# Designing a minibinder against a Vagococcus ASCH domain-containing protein

Target, an ASCH domain-containing protein from Vagococcus: MTDVIDLWEDFRATSDKSLPLDFTLLQFGNTKEMANDLANLVMTGEKTATSSLVPFNDYRNRKVSEVGDCYLLMGGNKECLAFLQITKTETCSFASITPQFAKEEGDGTFERWLEIHQAYYGHQMTLLGESLQPETKLHCEWFNVIHDLRN

Starting binder: MTKEELRELARKKFSELLEFVEKINSKPKITDEDLKELEKRWDEIMSLRAFLNGSGYGSFKVKIRKNEDGTYTVDPEPDI

Structure prediction before any mutation:
């Protein structure tokens, strides 16, 4: 995290993009190994989207991403890897997720996406005393790498 | 330690993170040592989440907001 503000200000100062003043530190995954794996998928262009569970976001009073929001993607050892910018957001139902979105989220196949997210979102719904349903809403976000911070 | 005790610990750690964040945000400038301490507390919470969820899936976000006077405010995403 040291120098993250300097990295952002340097990028803003030299970029010809219209960039917000704020940015968000982002780690995908809660373990070092998963954070590195998911960040690598972003850096290779395989992961261009992410989703979150709307009922759980509401319960936690989370602000969801908006188009134009910028993130500093970090690896599992807090390496500064890239700046990302949100390009599109959409509220979808769980049942509406497509094989294309599964690829964009970096899971490869719809079957793999479904296996992961039935378990993950199912668990979050049980914490709310509910169950995951086909009509349960997801917040879907798409992003681009707008600056690579690796040498 | 039971899962309920670990959930209680995770809530406590997040409350302590918010208290730390309030403290550093009351200062005129965030230091490198403040950011390192934030990272350390962040990692503790993520480790607890991974254990409680039985998987590493999830994300962690900390917003860095620029104030009108050119200083910064740290705002971690509400969690757990």
């Amino acid at each position: 995290m040291t120098d993250v503000i300097d990295l952002w200000e340097d990028f803003r100062a030299t970029s010809d993009k219209s960039l917000p003043l704020d940015f968000t530190l982002l780690q995908f995954g809660n373990t070092k190994e998963m954070a590195n794996d998911l960040a690598n998928l972003v850096m290779t262009g395989e992961k261009t989207a992410t989703s979150s569970l709307v009922p759980f976001n509401d319960y936690r009073n989370r602000k969801v991403s908006e188009v134009g929001d910028c993130y500093l993607l970090m690896g599992g050892n807090k390496e500064c890897l890239a700046f990302l910018q949100i390009t599109k957001t959409e509220t979808c139902s769980f049942a509406s997720i497509t094989p294309q979105f599964a690829k964009e989220e970096g899971d490869g196949t719809f079957e793999r996406w479904l296996e992961i997210h039935q378990a993950y979102y199912g668990h979050q719904m049980t914490l709310l005393g509910e169950s995951l349903q086909p009509e349960t809403k997801l917040h879907c976000e798409w992003f681009n790498v707008i600056h690579d911070l690796r040498n | 330690m039971t899962k309920e005790e670990l959930r209680e610990l995770a809530r406590k750690k997040f409350s302590e993170l918010l208290e730390f964040v309030e403290k550093i945000n009351s200062k005129p400038k965030i230091t490198d040592e403040d950011l390192k301490e934030l990272e350390k507390r962040w990692d503790e919470i993520m480790s607890l989440r991974a254990f409680l969820n039985g998987s590493g899936y999830g994300s962690f976000k900390v917003k860095i907001r620029k104030n009108e006077d050119g200083t910064y405010t740290v705002d971690p995403e509400p969690d757990i």

All structures and effects here are computed predictions, with no experiment to confirm them.

## 1. M46F

M46F, made in the starting binder as the first template, is expected to hurt badly. Met46, in binder helix 2, rests against target Gln27 and Asn30, while phenylalanine touches only Gln27. Nearby binder Trp42 also loses target Gln27 and Lys78, suggesting that the rigid ring disturbs its neighbour.

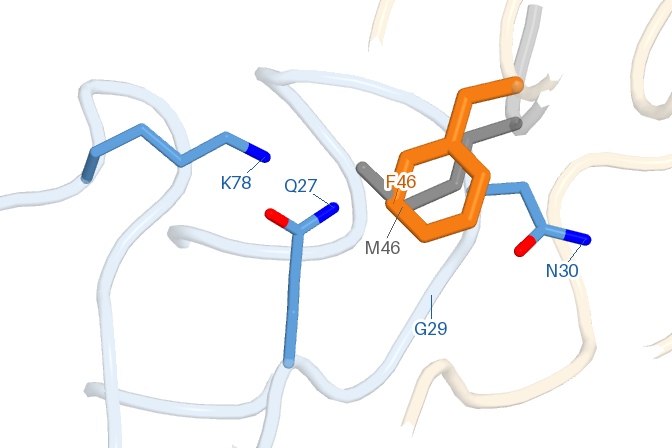
M46F, with the old side chain in gray, the new one in orange, and target Gln27, Gly29, Asn30 and Lys78 in blue. Throughout, dashed lines are the polar contacts of just the one model drawn; the description keeps to bonds found in a majority of the models.

## 2. K36S+L38F

With K36S+L38F, the modelled interaction gets weaker. In binder helix 2, neither lysine nor serine at position 36 holds a target contact, while Phe38 newly reaches target Met1. The contacts do not explain the decline, and the replacements cannot be judged separately.

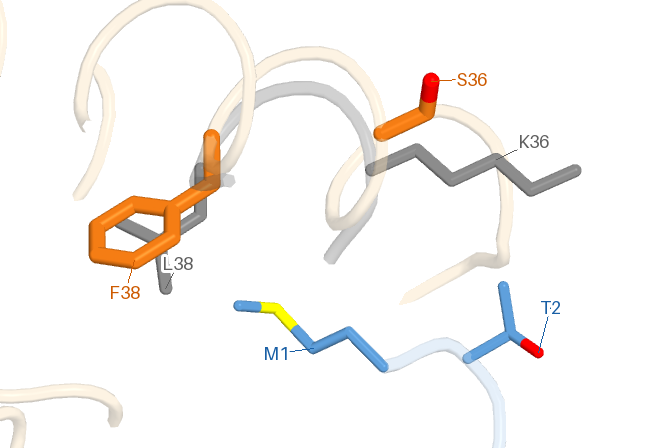
K36S+L38F beside target Met1 and Thr2.

## 3. G58L+K66E

G58L+K66E makes the modelled interaction much weaker. In the binder loop, Leu58 keeps glycine's backbone hydrogen bond to target Gly29 and adds bonds to Asn30 and Tyr120, but binder Tyr57 loses its own bond to Asn30. In binder strand 1, Glu66 trades lysine's salt bridge with target Glu9 for one with Arg12 and drops a backbone bond to Asp22. Either replacement could be responsible.

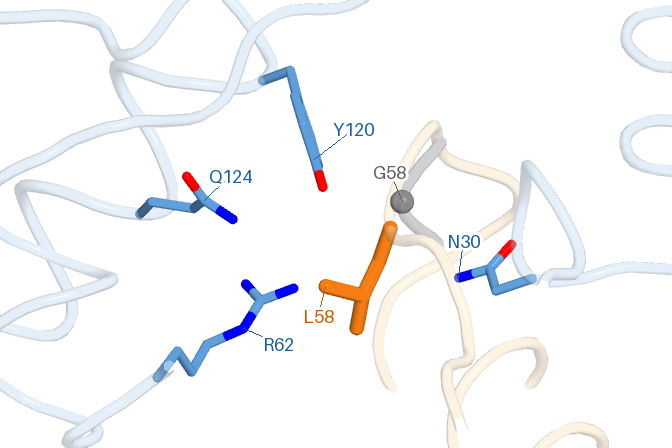
G58L with target Asn30, Arg62, Tyr120 and Gln124.

## 4. G56F

G56F is expected to hurt. Gly56, in the binder loop, forms a backbone hydrogen bond with target Asn30, which phenylalanine gives up while leaning on target Met34. Glycine may allow a backbone shape that larger residues struggle to adopt.

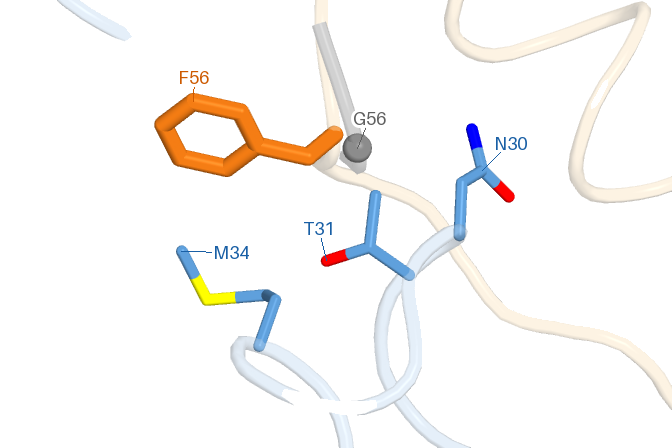
G56F near target Asn30, Thr31 and Met34.

## 5. M46A+I64N

The modelled interaction weakens sharply with M46A+I64N. Binder Ala46 keeps target Asn30 but no longer reaches Gln27. In binder strand 1, Ile64 nestles among target Ile5, Phe23 and Leu25, whereas asparagine retains only the contact and backbone bond with Phe23. A polar amide probably suits this hydrophobic patch poorly, though its effect is not isolated.

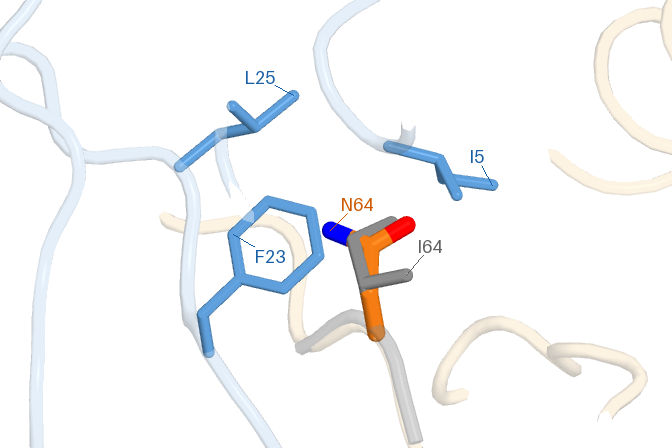
I64N with target Ile5, Phe23 and Leu25.

## 6. K61Y

K61Y is expected to help. At this position in binder strand 1, both lysine and tyrosine lie against target Thr24, Leu26 and Tyr71, and the broad ring plausibly covers that surface better than a flexible, charged chain. Elsewhere, binder Gly58 gains a backbone bond with target Asn30, and binder Glu77 a salt bridge with target Arg60. This design becomes the template.

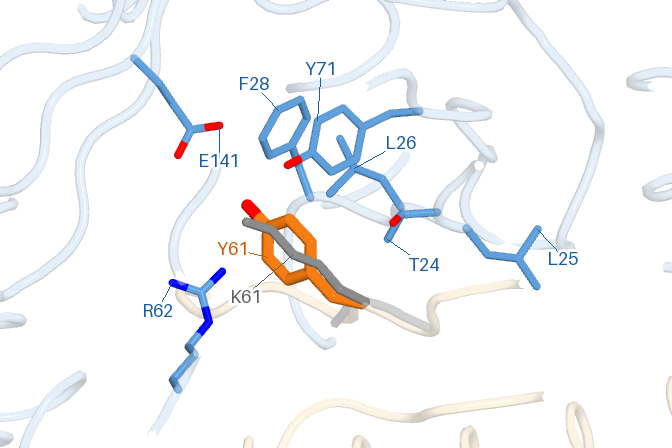
K61Y among target residues including Thr24, Leu26, Arg62 and Tyr71.

## 7. Y57R

Y57R leaves the modelled interaction about the same. Like tyrosine, arginine in this binder loop touches target Met34, Ile116 and Tyr120 and keeps the backbone bond to Asn30. Its long hydrocarbon stem may stand in for the ring, although its charge sits near target Arg112. The template keeps Tyr57.

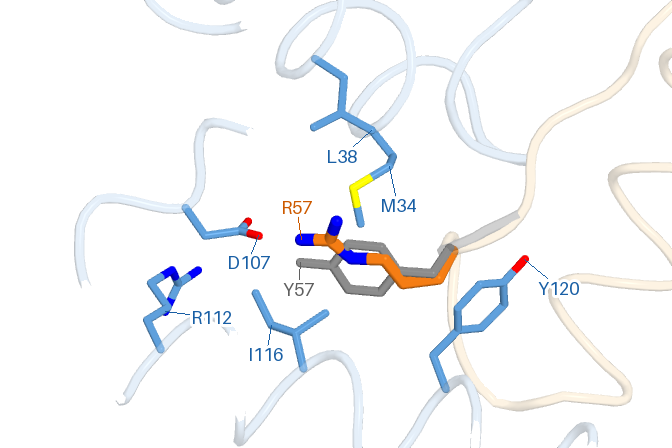
Y57R with target residues including Met34, Arg112, Ile116 and Tyr120.

## 8. P78I

P78I is expected to hurt considerably. Pro78, in the binder's tail, lies against target Arg60 and Arg62 and makes a backbone hydrogen bond to Arg60. Isoleucine only grazes Arg60, and binder Ile80 comes away from target Phe56 and Arg60. Proline's rigidity probably holds the tail in place.

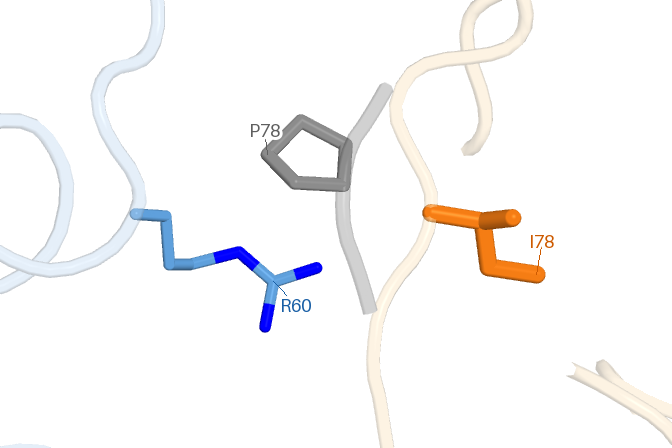
P78I near target Arg60, with the old binder overlaid on the new pose.

## 9. Y57F

With Y57F, the modelled interaction gets far weaker. The binder shifts, and Phe57 keeps no stable contact with target Asn30, Met34, Ile116 or Tyr120. Only a hydroxyl is removed, and tyrosine's bond to Asn30 uses its backbone, so the contacts do not explain why the pose moves.

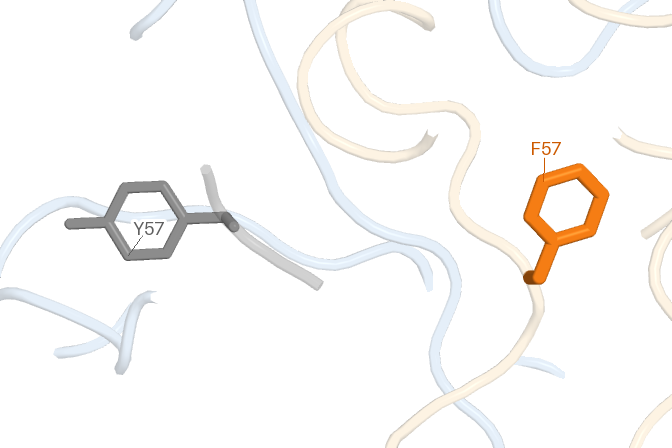
Y57F, with the old binder overlaid on the new pose and no target residue near enough to draw.

## 10. Y57I

Y57I weakens the modelled interaction. Isoleucine still meets target Met34, Ile116 and Tyr120 but lacks the backbone bond to Asn30. Tyrosine and arginine keep that bond while phenylalanine and isoleucine lose it, so a long side chain with a polar tip may help seat the loop.

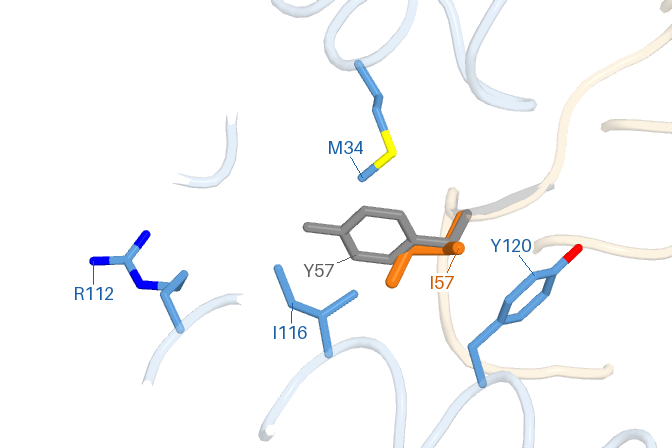
Y57I beside target Met34, Arg112, Ile116 and Tyr120.

## 11. L35Q

L35Q is expected to hurt a great deal. Leu35, in binder helix 2, only brushes target Met1, Thr2 and Val4, and glutamine settles against Met1. Binder Asp32 and the distant Ile80 also lose target contacts. The local change hardly accounts for so large an effect, though leucine may support the helix's placement.

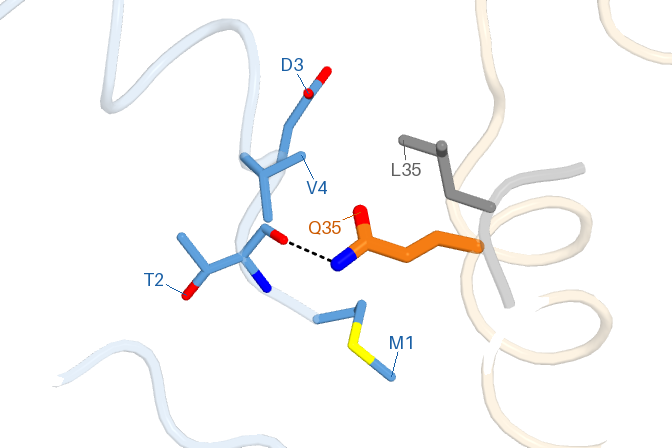
L35Q with target Met1, Thr2, Asp3 and Val4.

## 12. E39L

E39L is expected to make little difference. Glu39, in binder helix 2, touches target Met1 and Lys78, and leucine keeps these while adding Met74. The extra hydrophobic contact brings no evident benefit, so the template retains Glu39.

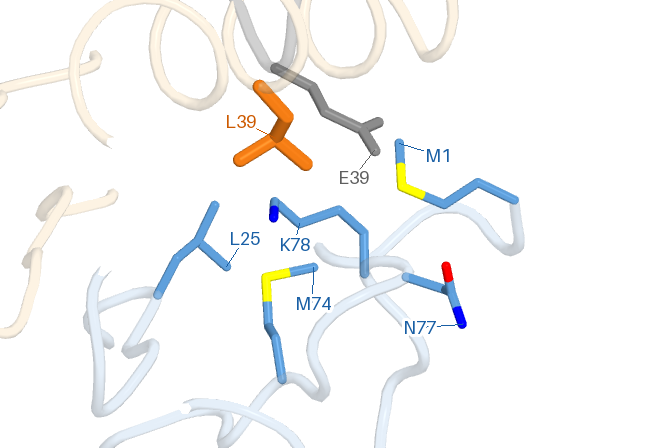
E39L among target Met1, Leu25, Met74, Asn77 and Lys78.

## 13. V62H

After V62H, the modelled interaction is weaker. Histidine preserves the backbone pairing between binder strand 1 and target Leu25 but loses valine's side-chain contact with it. A compact, hydrophobic, strand-favoring residue appears to fit here better than a polar ring.

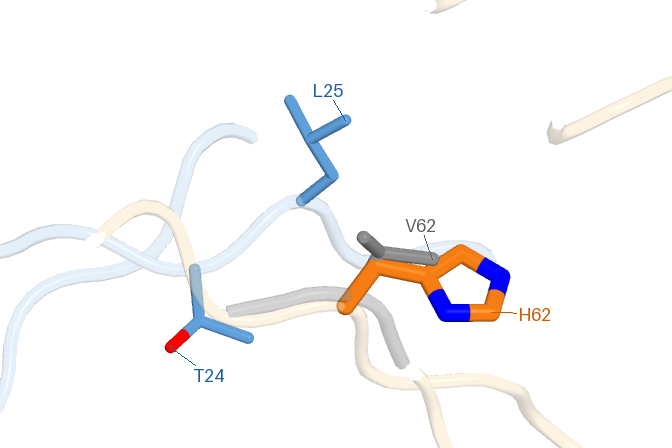
V62H next to target Thr24 and Leu25.

## 14. K36E+I80L

With K36E+I80L, the modelled interaction gets stronger. In binder helix 2, Glu36 reaches target Thr2, where lysine has no lasting contact. In the tail, Leu80 rests on target Phe56 and Arg60 just as isoleucine does. Binder Ile30, Leu35 and Glu39 gain contacts with target Ile5, Val4 and Met1 respectively, suggesting a closer fit at the target's N-terminus. Neither replacement can take sole credit, and both enter the template.

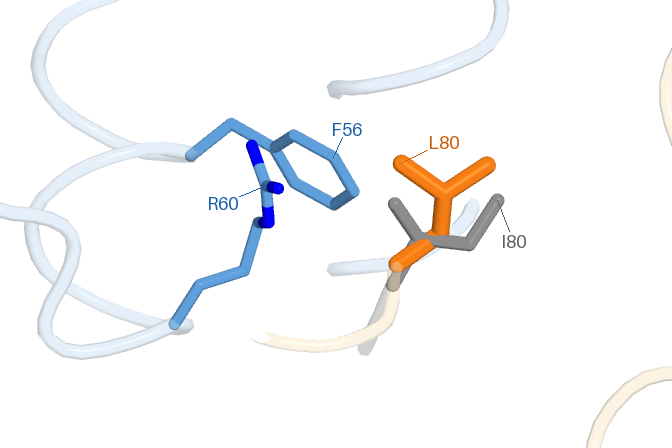
I80L with target Phe56 and Arg60.

## 15. S55Y+R65K

S55Y+R65K is expected to hurt. Binder loop residue Ser55 skims target Asn30, whereas tyrosine touches target Tyr120 and hydrogen-bonds to His123. In binder strand 1, Lys65 keeps arginine's contact with target Asp22. Binder Glu36 and Leu38 lose their hold on the target's N-terminus, which may outweigh the gains, but neither replacement is tested alone.

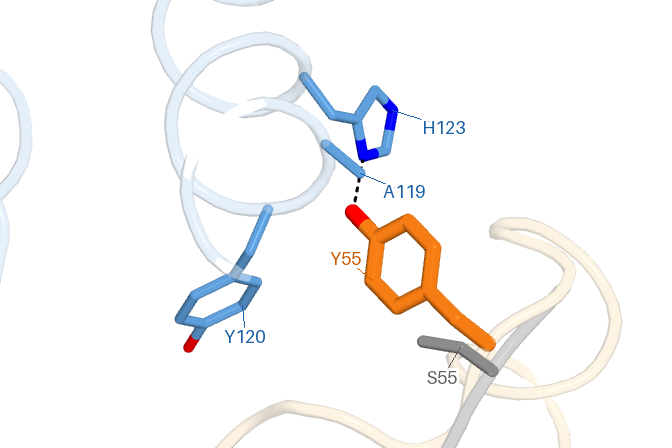
S55Y near target Ala119, Tyr120 and His123.

## 16. Y57R+F60Y

Y57R+F60Y greatly weakens the modelled interaction. Binder Arg57 gains a salt bridge with target Asp107 but loses Met34 and the backbone bond to Asn30. In strand 1, Tyr60 keeps phenylalanine's backbone pairing with target Gln27. Since Y57R alone is neutral on an earlier template, suspicion falls on F60Y or the combination.

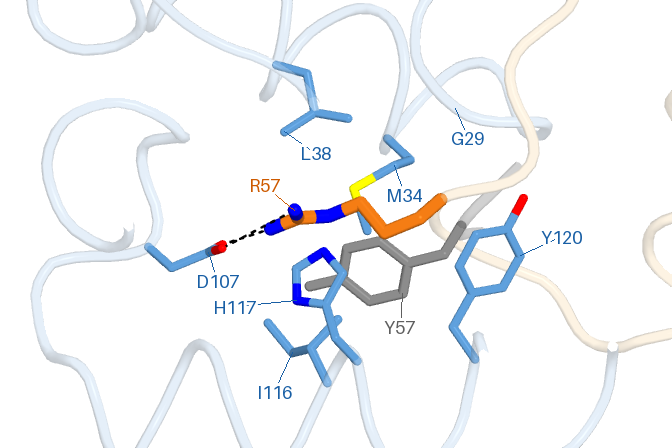
Y57R with target residues including Met34, Asp107, Ile116 and Tyr120.

## 17. P78Y

P78Y is expected to hurt severely. Tyrosine keeps the binder tail's backbone bond to target Arg60 but loses proline's snug fit against Arg60 and Arg62. Contacts with the target's N-terminus also fall away. As with isoleucine, the likely cost is the loss of proline's compact, constrained ring.

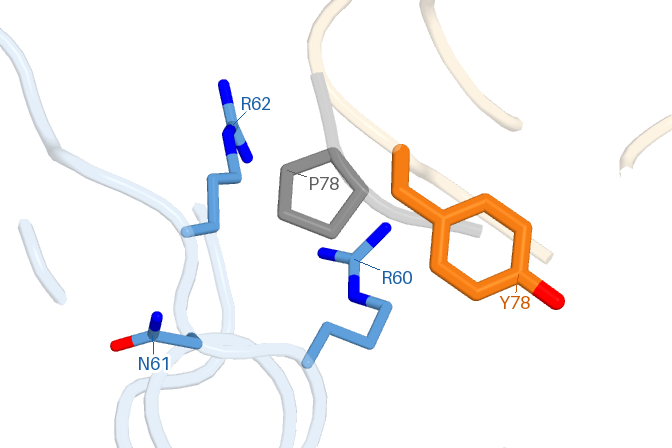
P78Y beside target Arg60, Asn61 and Arg62.

## What this target wants from a binder

The best overall is design 14, which carries K36E+K61Y+I80L. Its interface is confidently predicted, and its modelled interaction is much stronger than the starting binder's.

Final binder: MTKEELRELARKKFSELLEFVEKINSKPKITDEDLEELEKRWDEIMSLRAFLNGSGYGSFYVKIRKNEDGTYTVDPEPDL

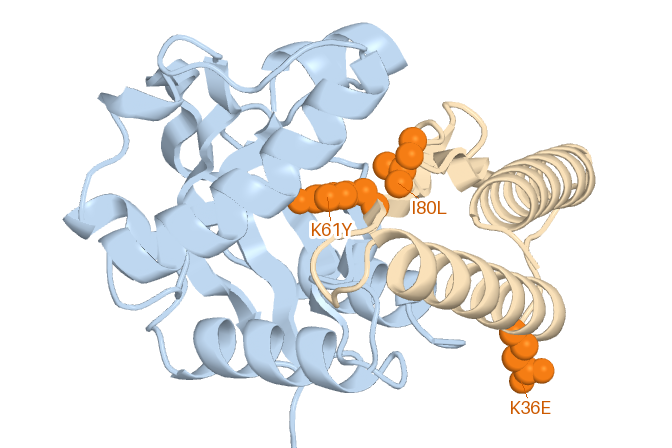
The final complex, with the target in pale blue, the binder in pale orange, and the side chains changed by K36E+K61Y+I80L as orange spheres.

The predictions favor a binder strand whose backbone pairs with target Phe23, Leu25 and Gln27. Along it, they favor hydrophobic Val62 and Ile64 facing target Leu25, and tyrosine at 61 over target Thr24, Leu26 and Tyr71. That tyrosine is the only gain traced to a single replacement.

In the preceding binder loop, they favor backbone bonds to target Asn30, with glycine at 56 and a long, polar-tipped residue at 57 against target Met34, Ile116 and Tyr120. Binder helix 2 does best keeping Leu35 and flexible Met46 around Trp42, and the tail keeping Pro78 against target Arg60 and Arg62. Binder Glu36 and Leu80 are supported only as a pair.

The predictions disfavor bulky rings at binder positions 46 and 56, phenylalanine or isoleucine at 57, the loss of Pro78, and polar replacements at 35, 62 and probably 64. New contacts alone are a poor guide, since several designs add them while losing others and are predicted to bind more weakly.